# Interface changes in a nanobody against Pseudovibrio DNA primase

The target is DNA primase from Pseudovibrio.

Target sequence: MRRRFKPKPRIAFQRVARSALLHGDAICRQWLPGGKLSGSEYSVKNPRRMDRRAGSFKINIDTGLWCDFATGEGGRDFISLGAYLFSLSQKQAACNLADMIGVDAYE

Starting nanobody, numbered sequentially rather than by an antibody scheme: ELQLVESGGGLVQAGGSLTVSCAASGFTFSKYFMHWSRQAPGKERELVAIIDNDSDALYADTVKGRFTISRDNAKNTLYLQMNSLKPEDTAMYYCARDDKDDFEPDYWGQGTQVTVSG

Computed backbone of the complex, before any changes:
């Protein structure tokens, strides 16, 4: 027996962002290859601009806090990082991140 | 009324240490990310360090290993411990709060001067 479609559920932003923290090193290496890890800090060139210096774009792999010290742009989690890197909405970035790490994006 | 008041700047010799502080009021300090930036005469303001509301931090390469950003949410105070100071660290140091929805500083203090003599 086929069920009727239900209204679209809400995106579980906090759960997706928290789940991503278990994969911070892997996410950074996949999204931003060629970076260097020192403690919790992943340093790499910003692919969104002509960055001549390694290390101006930094991510804390344990929290997803990220910043481009050349421009002052940044964000608080891996969802915002994915949205920035790939020019996605927060919803799209959360869904794509959830798929990448194998969790359900919906509440 | 929202305020950020920096203090602790001064004159220090190269190789020395100094701590600057930022007293915050008029908002829920523990819910905001905080920044230290600096501006030397004739130069653009540059971001020095950021700290999230769980005290995790990122640093500019020019200060990493020498400077430590920290916060005391119970005292609504942001700190920057500066060690191994160099003449090129001479600048006006500003704290700023970051609206975590925008990740852009939306309020700046008036600054505290740090002067490092060689």
């Amino acid at each position: 027996m086929r069920r009727r479609f239900k209204p679209k559920p809400r995106i579980a932003f906090q759960r997706v962002a928290r789940s991503a923290l278990l994969h911070g090193d892997a996410i950074c290496r996949q999204w931003l290859p060629g970076g260097k890890l020192s403690g919790s800090e992943y340093s790499v060139k910003n692919p969104r601009r002509m960055d001549r210096r390694a290390g101006s774009f930094k991510i804390n792999i344990d929290t997803g806090l990220w910043c481009d010290f050349a421009t002052g742009e940044g964000g608080r989690d891996f969802i915002s990082l994915g949205a920035y890197l790939f020019s996605l909405s927060q919803k799209q970035a959360a869904c794509n991140l959830a798929d990448m790490i194998g969790v359900d994006a919906y509440e | 009324e929202l305020q950020l008041v920096e203090s602790g700047g001064g004159l220090v010799q190269a190789g020395g240490s100094l701590t600057v502080s930022c007293a915050a009021s008029g908002f829920t300090f523990s819910k905001y990310f905080m920044h230290w930036s600096r501006q030397a005469p004739g130069k653009e303001r540059e971001l020095v360090a950021i700290i999230d509301n769980d005290s995790d931090a990122l640093y500019a390469d020019t200060v990493k290993g020498r400077f430590t950003i920290s916060r005391d949410n119970a005292k609504n105070t942001l700190y920057l411990q500066m060690n191994s100071l160099k003449p090129e660290d001479t600048a006006m140091y500003y704290c700023a709060r970051d609206d975590k929805d925008d990740f852009e500083p939306d309020y700046w203090g008036q600054g505290t001067q740090v002067t490092v003599s060689g």

All structures and outcomes described here come from computation, not from measurement.

## Trial 1: I50W

The change I50W puts tryptophan in place of a CDR2 isoleucine that rests against target L65 and C67. Binding under I50W is predicted to be severely impaired, and the starting design remains the parent sequence. No reliable pose emerges, which suggests that the indole is too large for the space isoleucine fills.

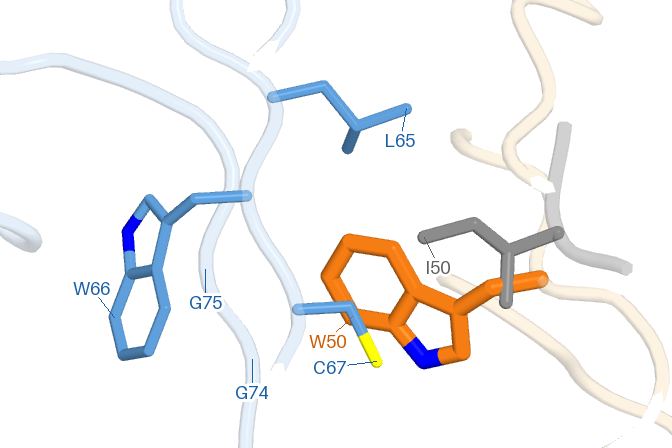
I50W beside target L65, W66 and C67, with the old side chain gray, the new one orange and target residues blue. Only one of the repeated predictions is pictured each time, with dashes for its possible hydrogen bonds; the text follows the consensus of the predictions, so the two can differ.

## Trial 2: L58D/Y59E

Two CDR2 residues become acidic: L58, which contacts target E41, K58, N60, L65, W66 and F69, and Y59, which grazes target E41, K58 and F69. Should the binder carry L58D/Y59E, its predicted affinity falls sharply. The complex cannot be modelled with confidence. Lost hydrophobic packing and repulsion from target E41 are plausible causes, although this trial cannot separate the two changes.

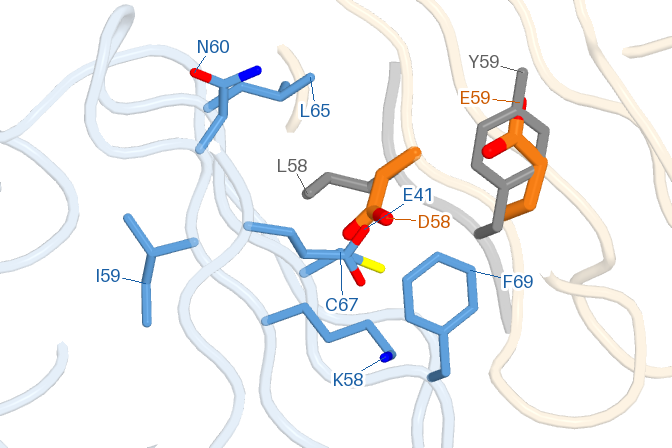
L58D/Y59E laid onto the parent's pose, near target E41, K58, L65 and F69.

## Trial 3: Y59R

Binder Y59, only lightly engaged with target E41, K58 and F69, becomes arginine. Versus the parent sequence, Y59R is predicted to bind about equally well, and it is not retained. Arginine makes the same marginal contacts, so the side chain probably contributes little. Binder K64 stops packing against target E41 and approaches the like charge of target K58.

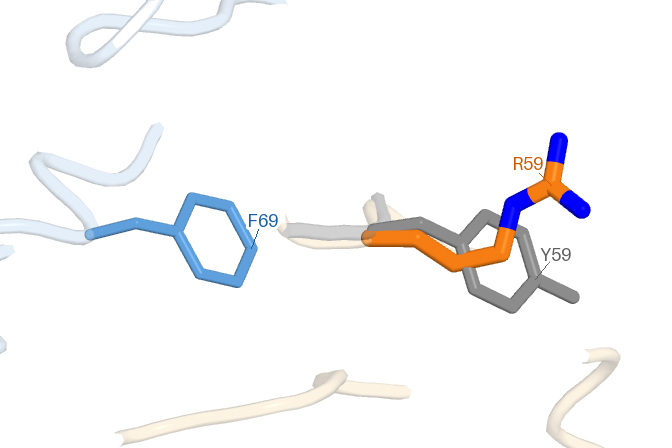
Y59R beside target F69.

## Trial 4: K100G

In CDR3, K100G removes a lysine side chain that just reaches target R76. The change is expected to raise affinity, and it is carried forward. The backbones of binder G100 and D99 both gain hydrogen bonds to target R76. Removing a long, positive side chain may let the loop settle closer to the arginine.

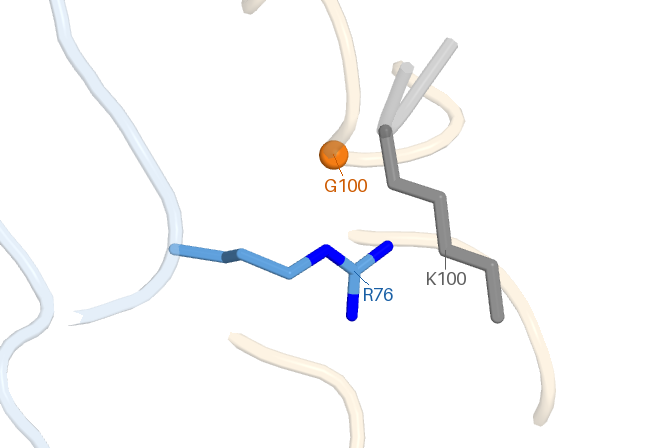
K100G beside target R76.

## Trial 5: D52E

D52E adds one methylene to a CDR2 aspartate lying against target L65. Modelled binding under D52E is impaired. Glutamate keeps that contact and hydrogen-bonds to target T63, while binder D61 comes close to the like charge of target E41. The longer side chain may shift the binder enough to outweigh the new bond.

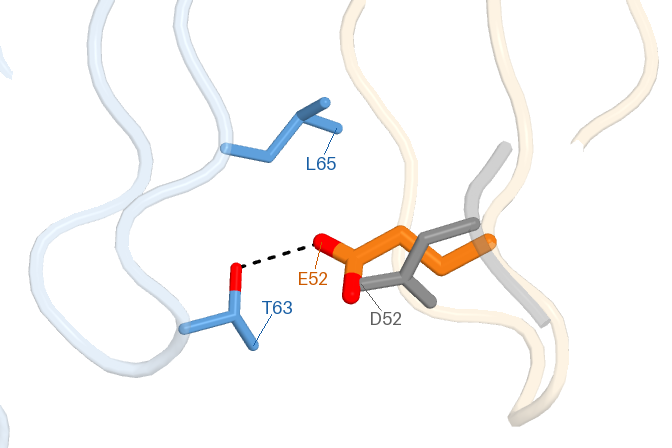
D52E beside target T63 and L65.

## Trial 6: D56L

Leucine replaces binder D56, a CDR2 residue that sits against target T63. Should the binder carry D56L, its computed affinity drops steeply. There is no dependable pose to interpret, but a bulky, nonpolar side chain may fit poorly beside the target's polar N60 and T63.

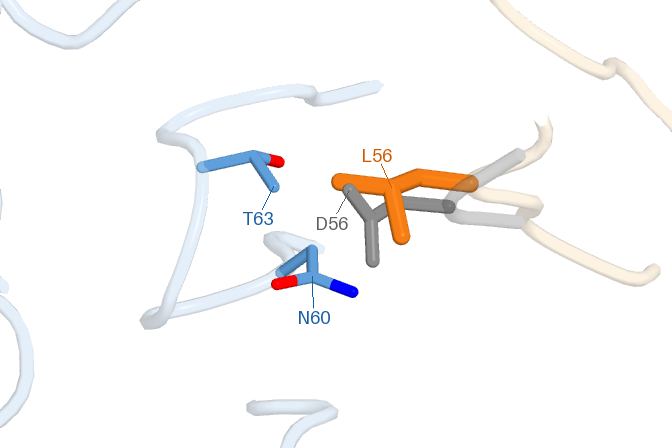
D56L beside target N60 and T63.

## Trial 7: A57I

A57I enlarges a CDR2 alanine in faint contact with target N60 and L65. Versus the parent sequence, A57I is predicted to bind far worse. Isoleucine touches those residues no more firmly, and binder I50 and D52 both lose their packing against target L65. The branched side chain probably displaces its neighbours.

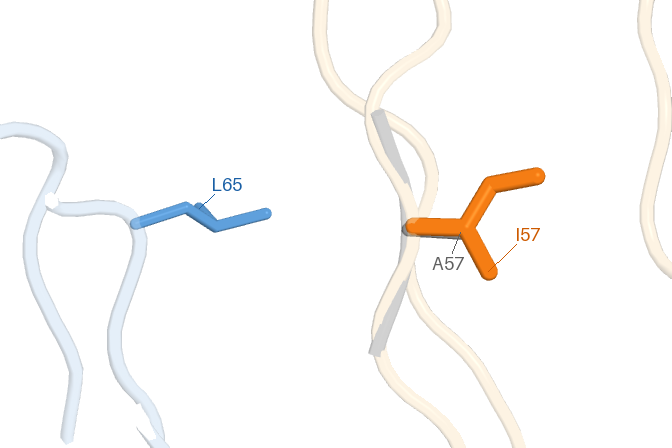
A57I beside target L65.

## Trial 8: Y59R

Y59R is now made alongside G100, again replacing the tyrosine that skims target E41, K58 and F69. It is expected to leave affinity essentially intact, and tyrosine stays. Arginine remains peripheral. Packing of binder D52 against target L65, and of binder K64 against target E41, is lost at no evident cost.

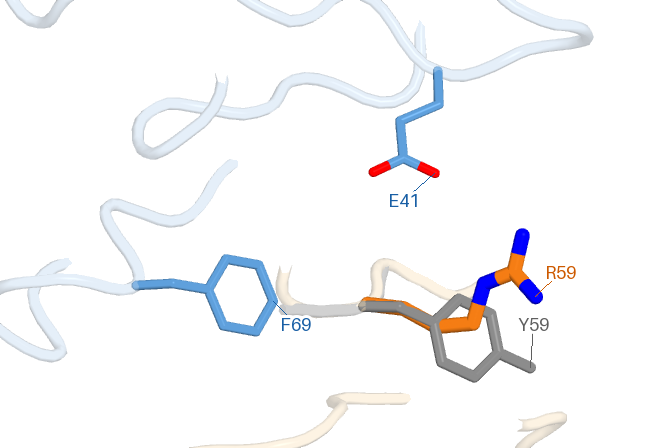
Y59R beside target E41 and F69.

## Trial 9: S55G/Y59H

This trial changes binder S55, which has no persistent target contact, to glycine, and Y59, at the fringe of target E41, K58 and F69, to histidine. Predicted binding under S55G/Y59H is improved, and both changes join the parent sequence.

Binder G55 still makes no stable contact, but H59 forms backbone hydrogen bonds to target E41 and K58, plus a further bond to E41. The backbone of binder A57 bonds to target N60, and binder L58 and D61 reach target I59 and G55 respectively, although binder D52 leaves target L65. CDR2 appears to align more closely with the target's strands, an effect that either change or both could produce.

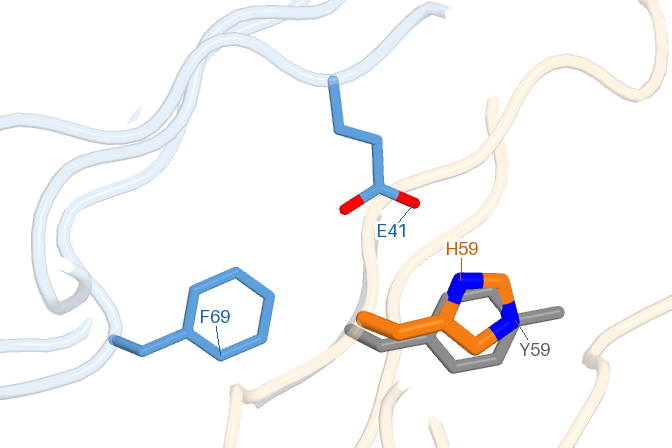
Y59H beside target E41 and F69.

## Trial 10: G100Y

Tyrosine replaces binder G100, which in the current parent only brushes target R76. Should the binder carry G100Y, its affinity is expected to fall. The ring does pack against that arginine, so the contacts do not explain the loss; the loop may accommodate a large aromatic residue poorly.

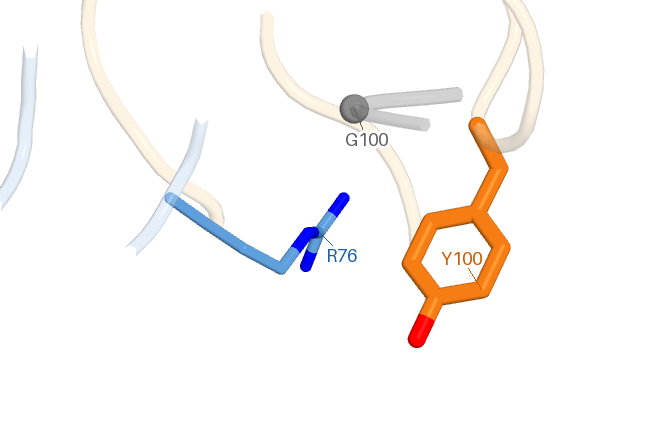
G100Y beside target R76, with the parent laid onto the new pose.

## Trial 11: D56G

D56G removes the binder side chain that leans on target T63. Versus the parent sequence, D56G is predicted to bind far better, and it is carried forward. Glycine itself only grazes target N60, T63 and L65, but binder D52 now hydrogen-bonds to T63 and packs against both T63 and L65. Glycine's small size and backbone freedom probably allow the CDR2 turn to seat more closely.

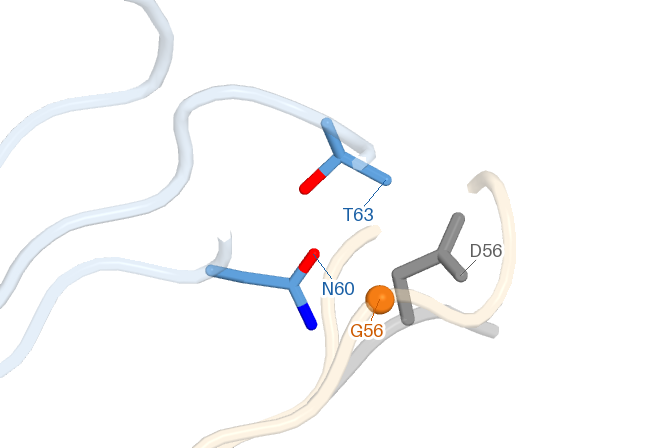
D56G beside target N60 and T63.

## Trial 12: D101N

D101N neutralises a CDR3 aspartate that forms a salt bridge with target R76. Computed binding under D101N is preserved, and the parent keeps aspartate. Asparagine scarcely meets the arginine, suggesting that the bridge adds little, as is common where water competes for charged groups.

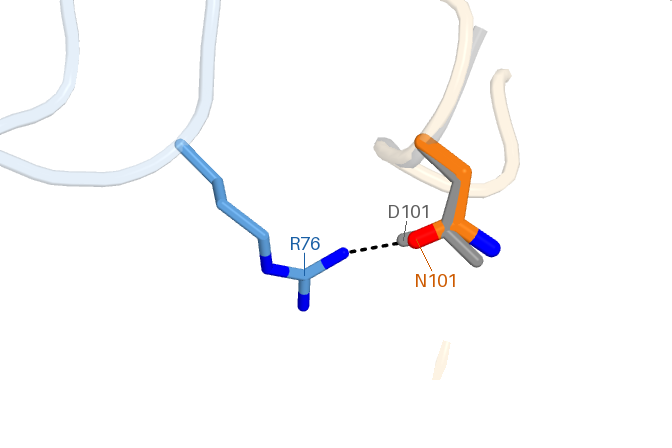
D101N beside target R76.

## Trial 13: F103I

Isoleucine replaces F103 of CDR3, whose ring spans target L65, C67, E73, G74 and G75. Should the binder carry F103I, its predicted affinity holds steady, and the change is not adopted. Isoleucine covers only the two glycines, while binder K64 gains a hydrogen bond to the backbone of target S38. The ring's wider reach appears dispensable.

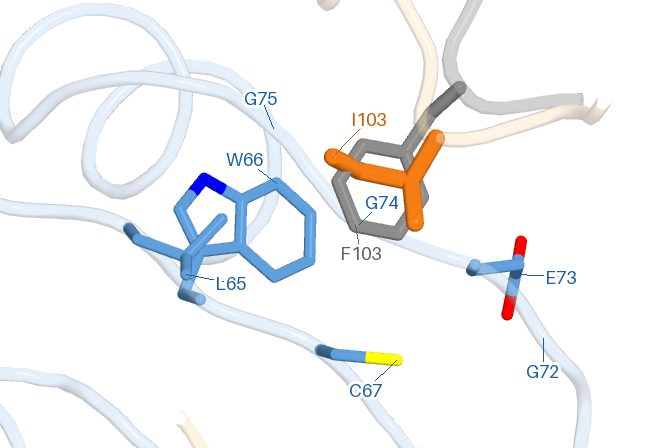
F103I beside target L65, C67, E73, G74 and G75.

## Trial 14: G100I

Binder G100, in slight contact with target R76, becomes isoleucine. Versus the parent sequence, G100I is modelled to bind about equally well, so glycine stays. The contact remains slight, and binder D52 loses its packing against target L65. Glycine is evidently not essential here, and the earlier gain may owe more to removing lysine.

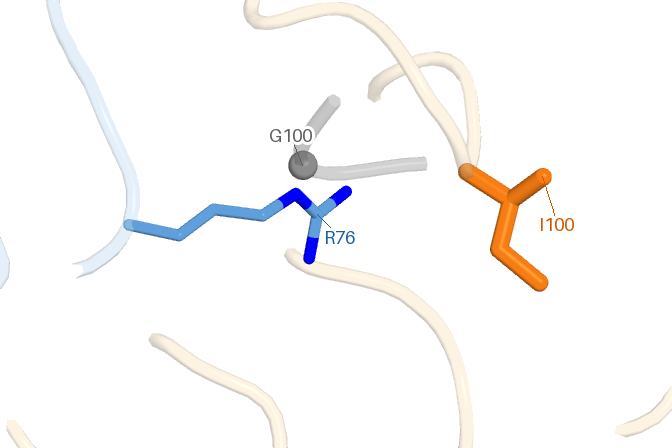
G100I beside target R76, with the parent laid onto the new pose.

## Trial 15: F103Q

F103Q puts a polar amide where the binder's ring covers target L65, C67 and E73 to G75. It is expected to leave affinity intact and is not retained. Glutamine lies against target G74 and hydrogen-bonds to the backbone of G75. This glycine-rich surface seems to accept polar and nonpolar partners alike.

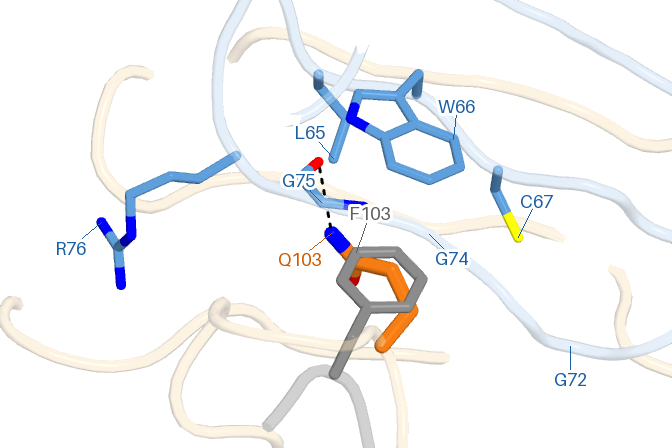
F103Q beside target L65, C67, G74 and G75.

## Trial 16: D99E

D99E lengthens a CDR3 residue whose backbone hydrogen-bonds to target R76. Predicted binding under D99E is preserved, leaving the parent sequence unchanged. The bond persists, presumably because it does not involve the binder's side chain, although binder F103 loses contact with target E73.

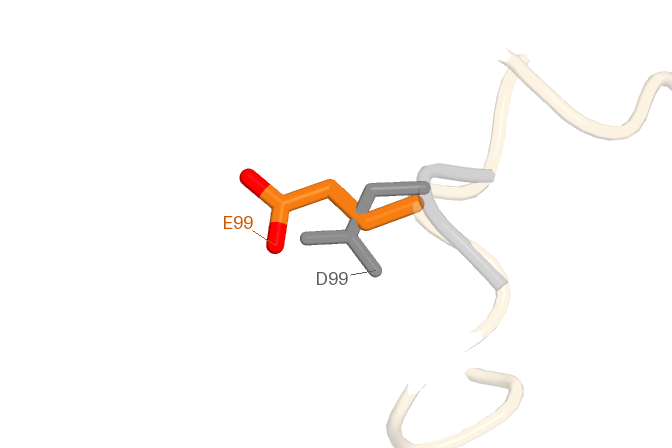
D99E, with no target residue near enough to be drawn.

## Trial 17: L58D

L58D alone replaces the binder leucine now surrounded by target E41, K58, I59, N60, L65, W66, C67 and F69. Should the binder carry L58D, its modelled affinity falls drastically. No trustworthy pose results, even without Y59E. The likely cause is the exchange of extensive hydrophobic packing for a buried charge near target E41.

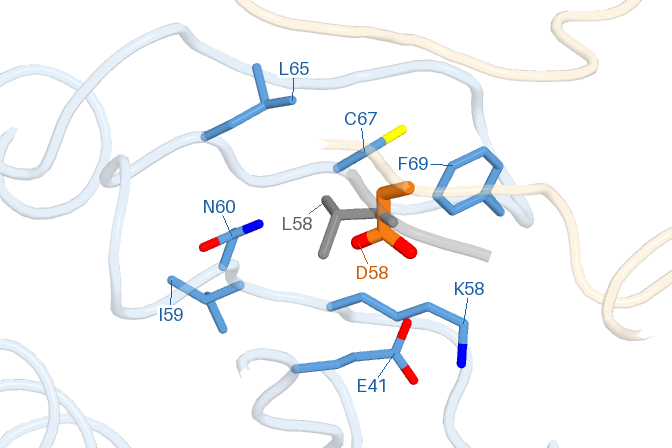
L58D among target E41, K58, N60, L65 and F69.

## Trial 18: D52L

Leucine replaces binder D52, which hydrogen-bonds to target T63 and rests against T63 and L65. Versus the parent sequence, D52L is predicted to bind worse. Leucine keeps both packing contacts but cannot form the bond, and binder F33 loses contact with target L65. Taken with D52E, this suggests a preference for a side chain both short and polar.

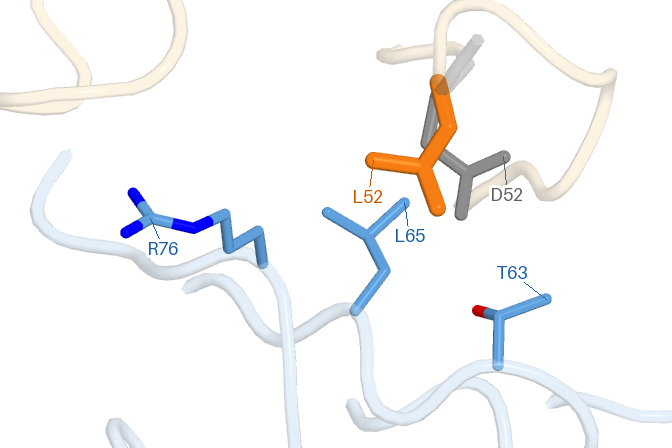
D52L beside target T63, L65 and R76.

## Trial 19: G56Y

G56Y adds an aromatic ring where the binder's glycine lightly meets target N60, T63 and L65. The change is expected to lower affinity. Tyrosine packs against target D62 and T63, but binder D52 loses its bond and packing with T63, and binder F103 leaves target E73. Bulk here probably undoes the close seating that glycine permits.

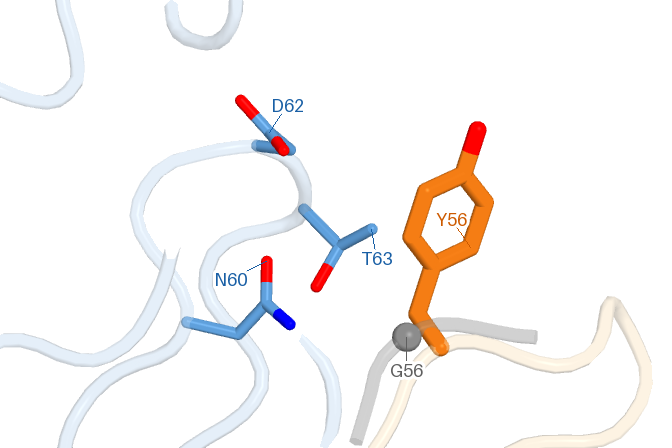
G56Y beside target N60, D62 and T63.

## S55G/D56G/Y59H/K100G

The best design in the series carries S55G/D56G/Y59H/K100G. It is predicted to bind far better than the starting nanobody, and its interface is modelled with confidence.

Final sequence: ELQLVESGGGLVQAGGSLTVSCAASGFTFSKYFMHWSRQAPGKERELVAIIDNDGGALHADTVKGRFTISRDNAKNTLYLQMNSLKPEDTAMYYCARDDGDDFEPDYWGQGTQVTVSG

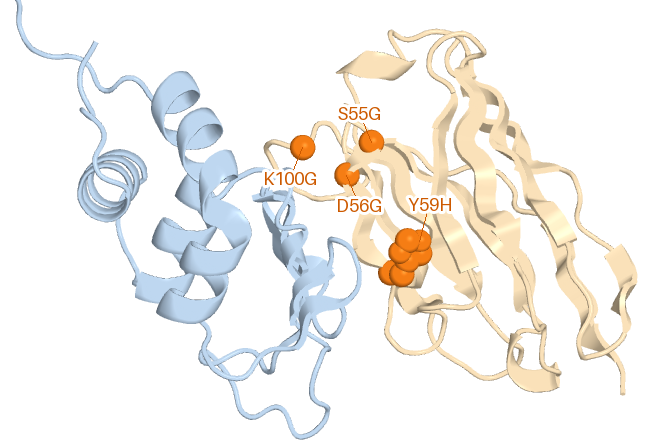
The final complex, with the target pale blue, the binder pale orange and side chains that differ from the start as orange spheres.

The predictions favour a binder whose CDR2 lies close along the target's strands. Binder L58 supplies the broadest hydrophobic contact, supported by I50 and F33 against target L65 and by framework L47 and A60 against target F69. The backbones of binder A57 and H59 bond to target N60, E41 and K58, an arrangement that appears with S55G/Y59H together. Glycine is preferred at binder position 56, and a short aspartate at 52 to bond with target T63. Binder D61 and K64 form salt bridges with target K58 and E41 respectively, although no trial changes them.

CDR3 is more permissive in the models. Near target R76, binder position 99 accepts either acid, 101 accepts aspartate or asparagine, and 100 favours glycine or isoleucine over lysine or tyrosine. Binder position 103 tolerates phenylalanine, isoleucine or glutamine. The predictions argue most strongly against an acid at binder position 58 and bulky side chains at 50, 56 or 57, and also disfavour a longer or nonpolar side chain at 52.